Researcher: A tryptophan sits beside two isoleucines on a helix of our target, a DUF943 family protein from Enterobacterales. Strands and loops carrying aromatic and charged residues complete the site. The binder is a 75-residue minibinder.

Target: MLLAFLMSMLAFWWSLRSVEIVAVHHKNEFSAVLVHHFPITDKGKIDWWIKNKDRLKNEYKIPNPASDGFFSITFWDFGDGYKEAGKYDRRCFDDMPTKKKCIEKTRNLLCQMKEMVIHHL

Starting binder: QIEKIVKKYAAFVFRVVDDDDDDDDEEAQRKIFEIVMEVAAAVAEEYGLGDNIEEIAYYMNYYVYFYRYNYYYYQ

Here is the predicted structure of the unmutated complex.
């Protein structure tokens, strides 16, 4: 009884862990979002995106669609943080002024879509 | 369930995508997106899931890139 209750409370607290957005890098309609605690299951990743995409638009200004409405967002695991370009292929961000401007290429999710373009007449 | 349906068809999309393209290549991402949307629309029509086209596309795109990563990493 007591042990099962404690295990249930621990599982509940673990499940409240939220996705942390560390940084966002834009290149036109292509956005890279650096995260911690991204969901680990296929369904969990997609469900999180669908539930949070409006919030990301309002709070982080992502996506940034092109004139045709296309956008691409990649959620990268931040891991140990920014590193220099190295022996191994890394994702580097040209908007950073330092040598440590790259991350390990651990992709959690890539989202692509075309939003409807609204014309003012 | 949409996830199970899409996983099957994502393997077809993976086979038609040019595996010489880099995942970070902006032109490659647009090419993959065009294929994903075409197949997603066809799947939505076949299963009567027209209201779910965006969700189908998000899942399919996920599995296409998942298969590409495993192919490159273990080849």
């Amino acid at each position: 009884m007591l042990l099962a209750f404690l295990m249930s409370m621990l599982a509940f607290w673990w499940s409240l862990r939220s996705v942390e957005i560390v940084a966002v890098h834009h290149k036109n309609e292509f956005s890279a979002v650096l995260v911690h605690h991204f969901p680990i299951t296929d369904k969990g990743k997609i469900d999180w995106w669908i539930k949070n995409k409006d919030r990301l638009k309002n709070e982080y200004k992502i996506p940034n669609p092109a004139s045709d409405g296309f956008f691409s967002i990649t959620f990268w695991d931040f891991g140990d943080g920014y590193k220099e370009a190295g022996k191994y292929d890394r994702r580097c961000f040209d908007d950073m002024p330092t040598k440590k401007k790259c991350i390990e290429k651990t992709r959690n999710l890539l989202c692509q879509m075309k939003e409807m373009v609204i014309h003012h007449l | 369930q949409i996830e199970k349906i899409v996983k099957k068809y994502a393997a077809f999309v993976f086979r038609v995508v040019d595996d010489d393209d880099d995942d970070d290549d902006e032109e490659a991402q647009r090419k993959i997106f065009e294929i994903v949307m075409e197949v997603a629309a066809a799947v939505a029509e076949e299963y009567g899931l027209g209201d779910n086209i965006e969700e189908i596309a998000y899942y399919m795109n996920y599995y296409v890139y998942f298969y590409r990563y495993n192919y490159y990493y273990y080849q």

Modeller: All structures and binding effects here are computed, not measured. The residues being changed belong to the binder, and the partners they touch belong to the target.

Researcher: The first trial combines Phe33→Tyr and Glu55→Asp. Phe33, in helix 2, rests on the target's Phe70, Gln112, Met113 and Lys114. Glu55, in helix 3, meets Ile50 near the like-charged Asp47. Should binding be kept, gained or lost?

Modeller: Likely lost, by a wide margin. No reliable complex emerges, so contacts cannot say which change is responsible. The starting design remains the current lead.

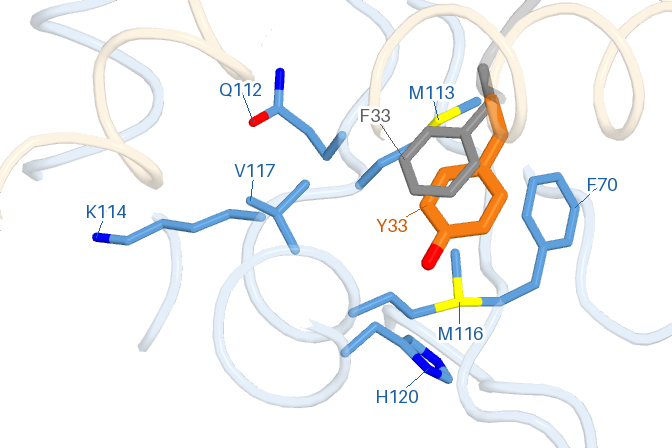
Phe33→Tyr near Phe70 and Met113, with the old side chain gray, the new one orange and target residues blue. In every panel, a dashed line is a polar contact in that particular model; some don't hold up in repeat predictions, and the text doesn't count them.

Researcher: How do Asp23→Arg, Tyr59→Asp and Tyr62→Glu change affinity? Loop residue Asp23 pairs with Arg107. In helix 3, Tyr59 touches Ile46, while Tyr62 hydrogen-bonds to Asp42 and lies against Lys45, Ile46 and Leu109.

Modeller: They probably lower it greatly, and the placement is again uncertain. Two rings become acids near the target's Asp42, and arginine replaces Arg107's partner, so repulsion is plausible.

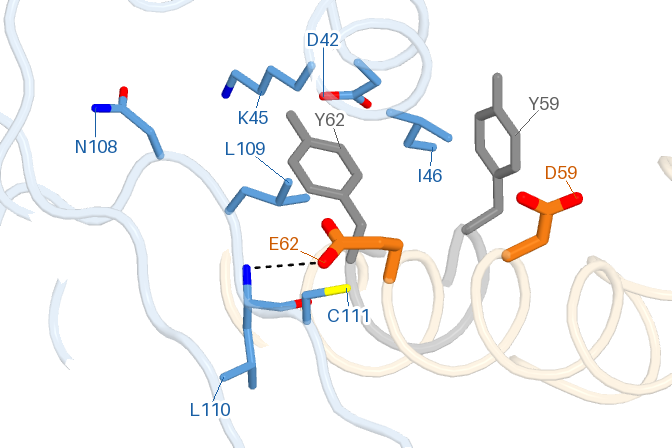
Tyr62→Glu and Tyr59→Asp near Asp42, Lys45 and Ile46.

Researcher: Are Met37→Leu and Glu55→Leu favourable or unfavourable? Met37, in helix 2, lies on Met113, and Glu55 is still near Ile50 and Asp47.

Modeller: Strongly favourable, by prediction, and this becomes the current lead. Leu37 meets Val117, and Leu55 grazes Ile46 and Ile50. Removing an acid near Asp47 may relieve repulsion, though either change could supply the gain.

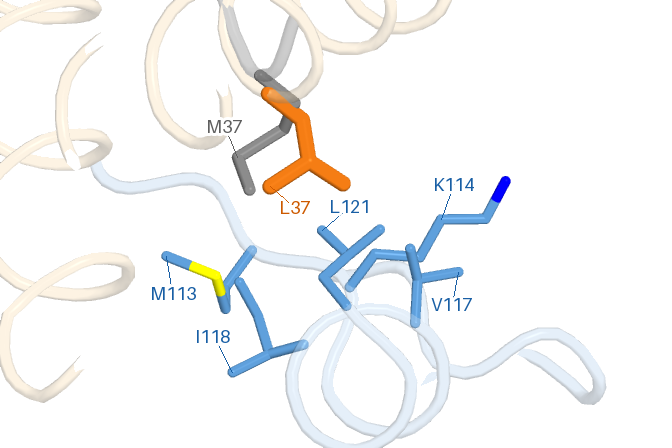
Met37→Leu near Met113, Lys114 and Val117.

Researcher: Are Glu3→Gln, Asp21→Ala and Tyr58→Leu harmful or helpful? Glu3, in helix 1, brushes Lys43, and loop residue Asp21 has no lasting partner. Tyr58, in helix 3, covers Ile46, Trp49, Ile50 and Met113, hydrogen-bonding to the tryptophan.

Modeller: Helpful, the prediction suggests, and all three enter the current lead. Leu58 keeps Ile46, Trp49 and Met113 without the hydrogen bond, Gln3 and Ala21 make little or no contact, and Leu37 moves onto Lys114. Leucine may fit this hydrophobic patch better, but its effect is not isolated.

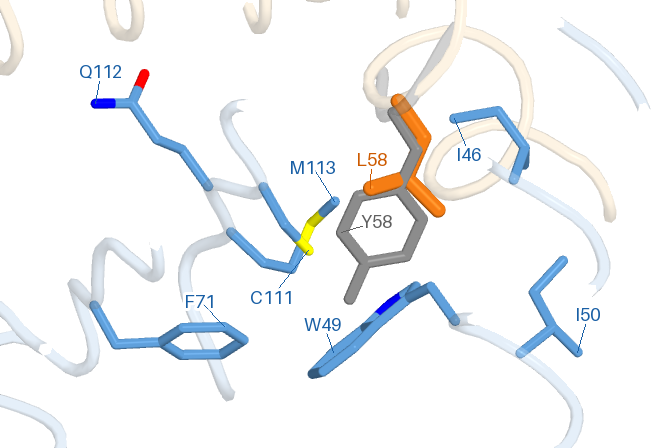
Tyr58→Leu near Ile46, Trp49 and Met113.

Researcher: Next come Glu26→Gln and Gln29→Val in helix 2. Both old residues touch Phe30. Glu26 also forms a salt bridge with Lys27, while Gln29 meets Leu110 and hydrogen-bonds to Ser72 and Gln112. Is binding kept, gained or lost?

Modeller: A large loss is likely. Both replacements still touch Phe30, but those polar links vanish, as do the salt bridges of the binder's Asp24. Nonpolar contact alone seems insufficient here.

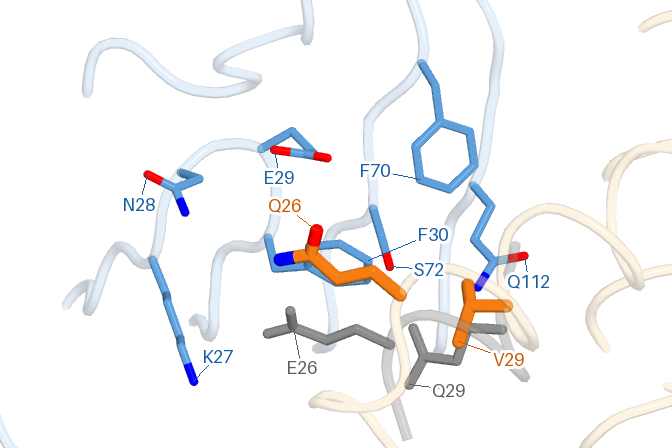
Gln29→Val and Glu26→Gln near Lys27, Phe30 and Gln112.

Researcher: What do Lys7→Phe, Glu26→Lys and Glu54→Val do to affinity? Lys7, in helix 1, skims Asp42, Glu26 pairs with Lys27, and Glu54, in helix 3, leans on Met113.

Modeller: They probably lower it sharply. Phe7 finds no stable partner, and Val54 adds Val117 and Leu121. Lys26 faces the target's Lys27, and that repulsion may outweigh the added packing.

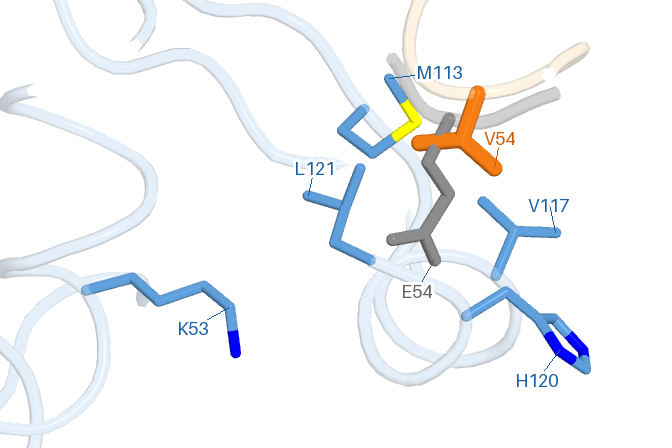
Glu54→Val near Met113, Val117 and Leu121.

Researcher: Are Asp24→Trp and Arg30→Ile favourable? Loop residue Asp24 bridges Lys105 and Arg107, though near Asp89. Arg30, in helix 2, pairs with Glu29 and Asp68 and lies on Phe70.

Modeller: They are predicted to be very unfavourable. The binder shifts, with Trp24 just reaching Thr74 and Trp76, and Ile30 on Phe30 and Phe70. Both positions lose their salt bridges, which may have held it in place.

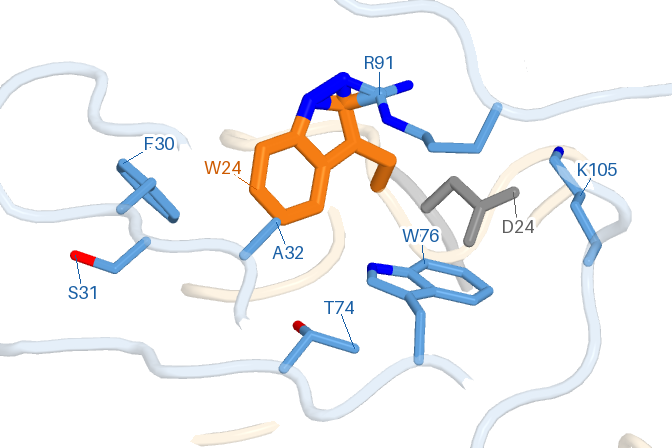
Asp24→Trp near Thr74, Trp76 and Lys105.

Researcher: Do Glu26→Gln, Glu54→Leu and Leu58→Ala harm or help? The old residues meet Lys27, Met113 and the Trp49 patch, respectively.

Modeller: They appear very harmful in the prediction, which gives no dependable arrangement. Alanine could leave a hollow beside Trp49, and glutamine cannot form the salt bridge to Lys27.

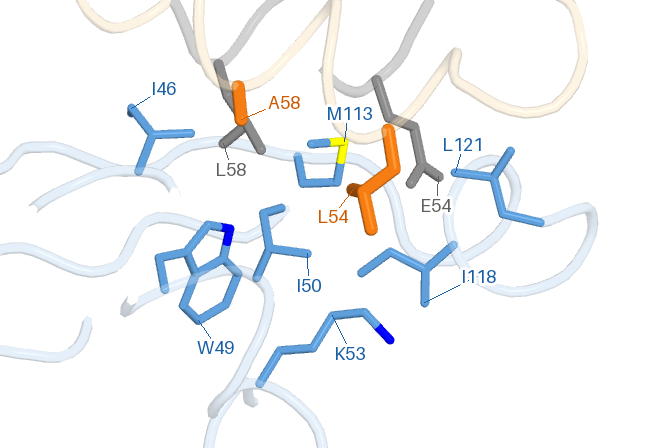
Glu54→Leu and Leu58→Ala near Trp49, Lys53 and Met113.

Researcher: Should Phe33→Tyr with Glu54→Asp keep, gain or lose binding? Phe33 now touches Phe70, Gln112 and Met113, and Glu54 touches Met113.

Modeller: It is likely to lose binding. Both replacements keep the same partners, so the contacts do not explain the decline.

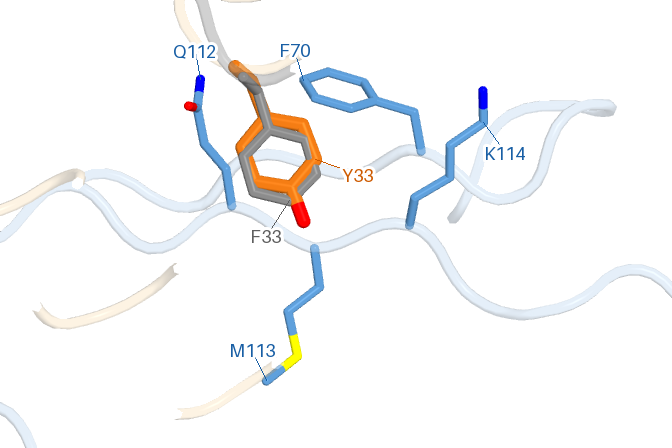
Phe33→Tyr near Phe70, Gln112 and Met113.

Researcher: How do Asp23→Tyr and Glu34→Ser affect affinity? Asp23 now only grazes Arg107, and Glu34, in helix 2, pairs with Lys114.

Modeller: They probably leave it about unchanged, so the current lead stays. Neither new residue has a lasting partner. The Lys114 bridge may be dispensable, or offset by the binder's Tyr69 newly bonding to Arg107.

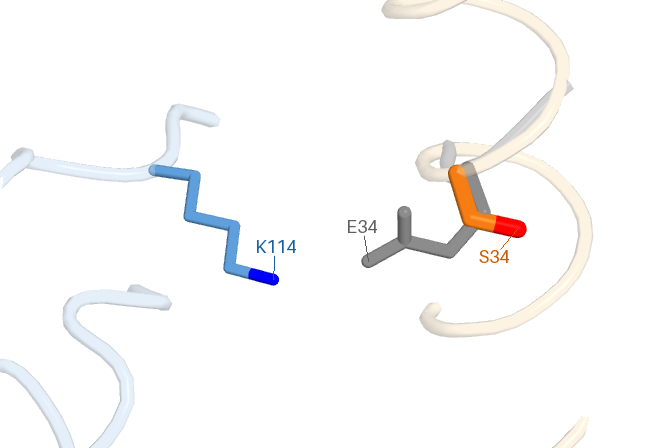
Glu34→Ser near Lys114.

Researcher: Which way do Arg30→His and Tyr63→Phe go? Arg30 bridges Glu29 and Asp68, and Tyr63, in helix 3, hydrogen-bonds to Asp42.

Modeller: The prediction is strongly unfavourable. His30 keeps Phe70 and Phe63 still touches Asp42, but the bridges and that hydrogen bond disappear. Mostly neutral histidine is presumably a poor partner for two acids, though the missing hydroxyl may also matter.

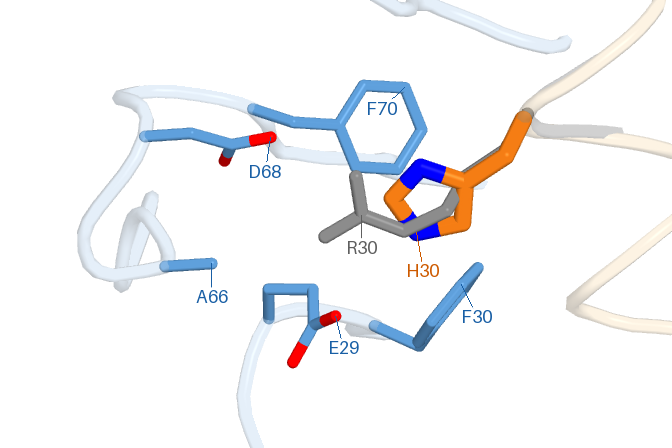
Arg30→His near Glu29, Asp68 and Phe70.

Researcher: Are Asp23→Val, Leu58→Arg and Tyr62→Phe harmful or helpful? Asp23 skims Arg107, Leu58 sits on Ile46, Trp49 and Met113, and Tyr62 touches Asp42, Lys45 and Leu109.

Modeller: Very harmful, by prediction, with no trustworthy complex. Placing arginine's charge against a hydrophobic patch is one plausible cause.

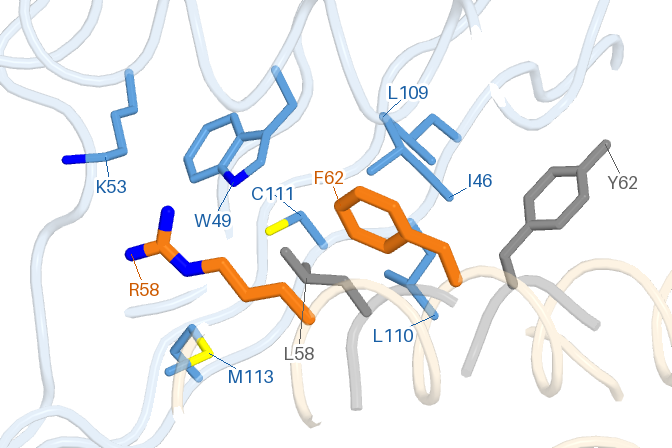
Tyr62→Phe and Leu58→Arg near Ile46, Trp49 and Leu109.

Researcher: With Arg30→Trp and Leu58→Trp, is binding kept, gained or lost? Arg30 serves the two acids and Phe70, and Leu58 the Trp49 patch.

Modeller: A heavy loss is expected, and the binder's position is unresolved. Tryptophan cannot replace arginine's charge, and it may fit poorly at position 58.

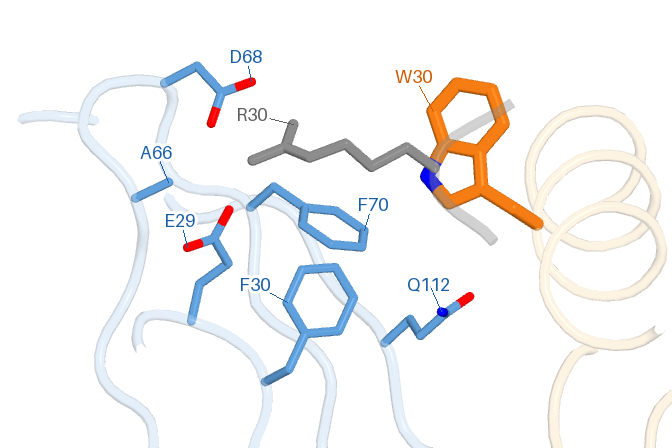
Arg30→Trp, laid onto the earlier design's pose, near Glu29, Asp68 and Phe70.

Researcher: How does affinity respond to Gln3→Ile, Asp23→Gln and Arg30→Tyr? Gln3 brushes Asp42 and Lys43, Asp23 brushes Arg107, and Arg30 holds its salt bridges.

Modeller: It probably falls steeply. Ile3 has no regular contact, and Gln23 makes a backbone hydrogen bond with Arg107. Tyr30 lies on Phe30 and Phe70 and hydrogen-bonds to Glu29, seemingly a poor substitute for charge pairing.

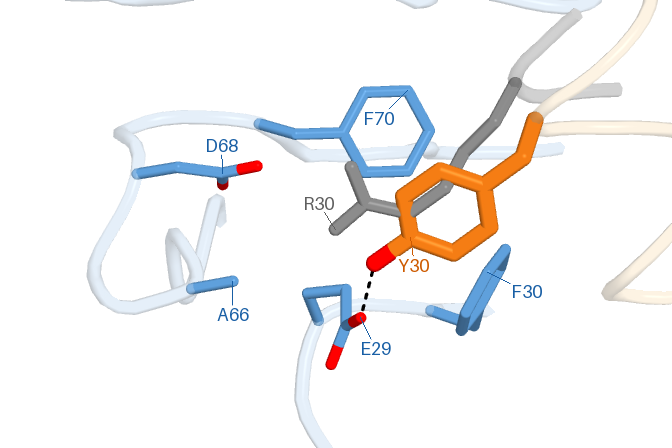
Arg30→Tyr near Glu29, Phe30 and Phe70.

Researcher: Are Asp23→Pro and Tyr65→Asn favourable or unfavourable? Asp23 has its faint contact with Arg107, and Tyr65, in helix 3, rests on Leu110.

Modeller: Favourable, according to the prediction, and both join the current lead. Pro23 makes a backbone hydrogen bond with Arg107, and Asn65 retains Leu110. The binder's Asp24 gains Trp76, and its Tyr73 bonds to Asp89. Proline may steady the loop, but the two changes cannot be separated.

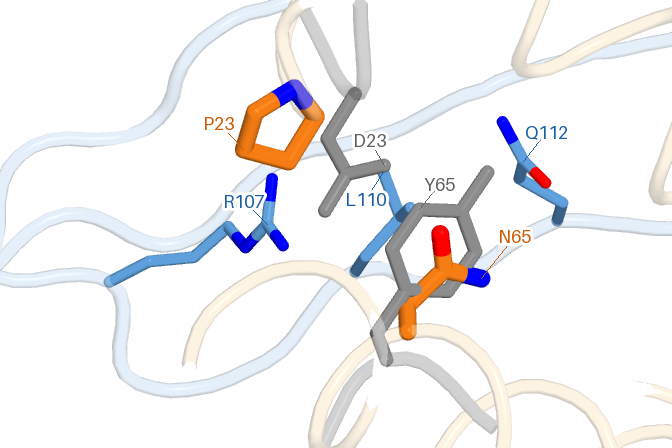
Tyr65→Asn and Asp23→Pro near Arg107, Leu110 and Gln112.

Researcher: Do Arg30→Glu and Leu37→Lys harm or help? Arg30 pairs with Glu29 and Asp68, and Leu37 lies along Lys114.

Modeller: They are predicted to do great harm. Glu30 faces both acids, while Lys37 touches Met116 and sits near Lys114. Repulsion at both places is the likely reason.

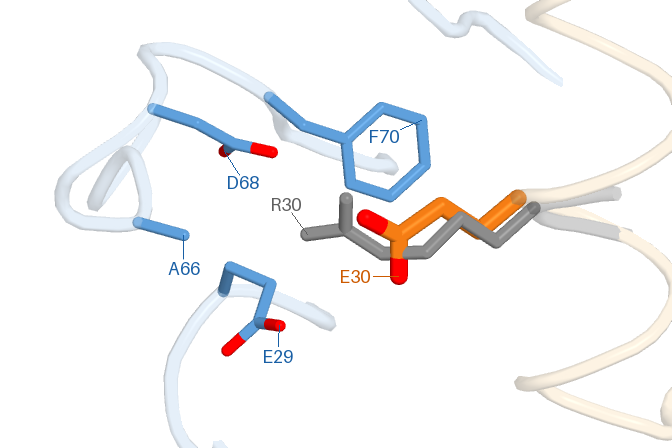
Arg30→Glu near Glu29, Asp68 and Phe70.

Researcher: Should Tyr67→Phe and Tyr69→Arg, in helix 3, keep, gain or lose binding? Tyr67 has no consistent contact, and Tyr69 grazes Lys105 and Arg107.

Modeller: They are likely to keep it, and neither is adopted. Phe67 remains unengaged. Arg69 hydrogen-bonds to the backbone of Lys105 but approaches Arg107's positive charge, and these effects may cancel.

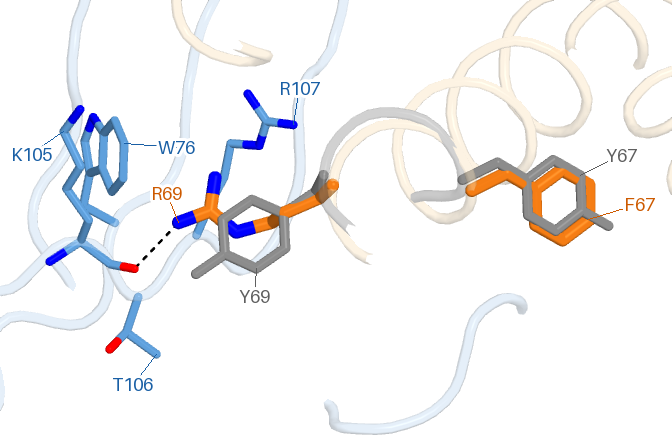
Tyr69→Arg and Tyr67→Phe near Lys105 and Arg107.

Researcher: How does Tyr69→Arg change affinity alongside Phe66→Glu? Phe66, also in helix 3, has no steady partner, and Tyr69 skims the same basic loop.

Modeller: Probably very little, so the current lead stands. Glu66 makes no lasting contact, and Arg69 bonds to Arg107's backbone while nearing its charge. This edge seems tolerant.

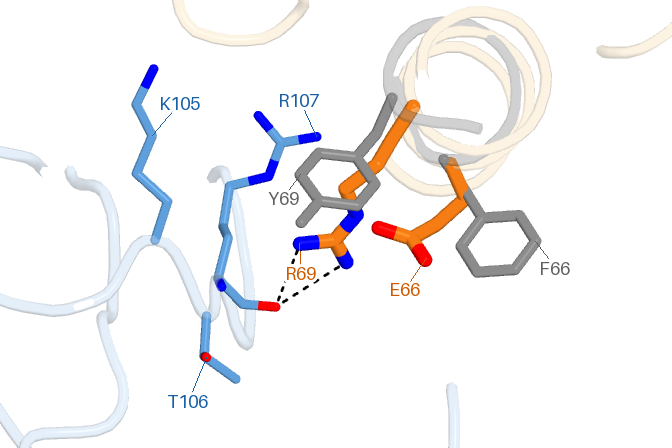
Tyr69→Arg and Phe66→Glu near Lys105, Thr106 and Arg107.

Researcher: Are Leu37→Trp and Tyr63→Arg favourable? Leu37 touches Lys114, and Tyr63 hydrogen-bonds to Asp42.

Modeller: They are predicted to be unfavourable. Trp37 meets Met113, and Arg63 forms a salt bridge with Asp42. However, the binder's Pro23 loses its bond to Arg107 and its Glu54 loses a bridge to Lys53, so the new side chains may disturb the fit.

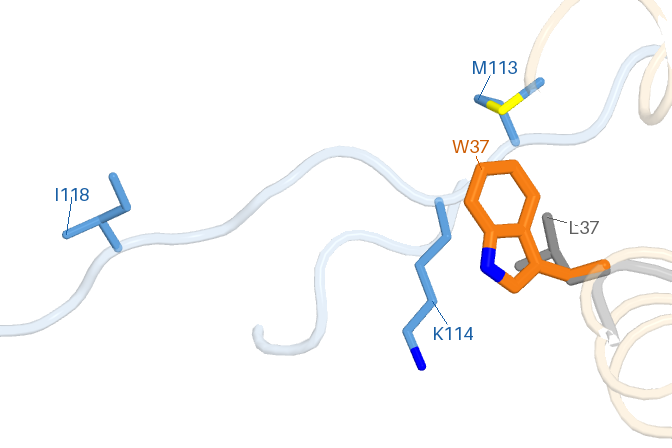
Leu37→Trp near Met113, Lys114 and Ile118.

Researcher: Which design is best overall?

Modeller: The current lead, carrying Glu3→Gln, Asp21→Ala, Asp23→Pro, Met37→Leu, Glu55→Leu, Tyr58→Leu and Tyr65→Asn. It is predicted to bind far better than the start, with a confidently modelled interface.

Final binder: QIQKIVKKYAAFVFRVVDDDADPDDEEAQRKIFEIVLEVAAAVAEEYGLGDNIELIALYMNYYVNFYRYNYYYYQ

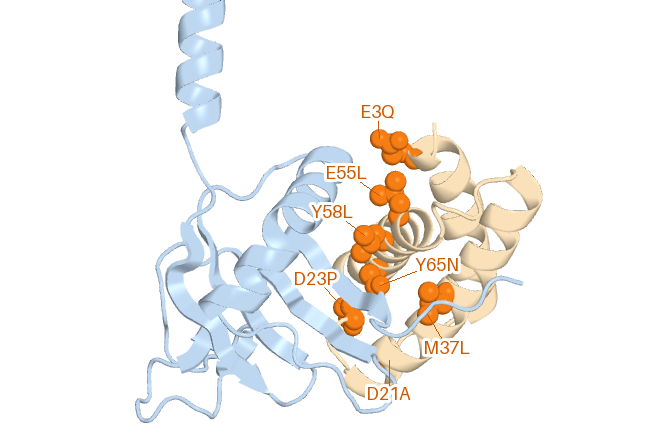
The whole final complex, with the target pale blue, the binder pale orange and side chains that differ from the start as orange spheres.

Researcher: What does this target want from a binder?

Modeller: The predictions favour hydrophobic packing flanked by matched charges, though changes always came in groups, so single assignments are inferences. They favour leucine at binder position 58 against the target's Ile46, Trp49 and Met113, phenylalanine at 33 against Phe70 and Met113, and leucines at 37 and 55. The best design also keeps tyrosines at 59, 62 and 63 around the target's Asp42.

For polar contacts, they favour the binder's Arg30 facing Glu29 and Asp68, its Glu26 facing Lys27, its Asp24 facing Lys105 and Arg107, and its Gln29 bonding to Gln112. Proline at 23 with asparagine at 65 suits the Arg107 and Leu110 region, while positions 34, 66, 67 and 69 look more forgiving.

They argue against trading the salt bridges at binder positions 24, 26 and 30 for nonpolar contact, reversing the charges at 26 and 30, putting acids at 59 and 62, or using alanine, arginine or tryptophan at 58.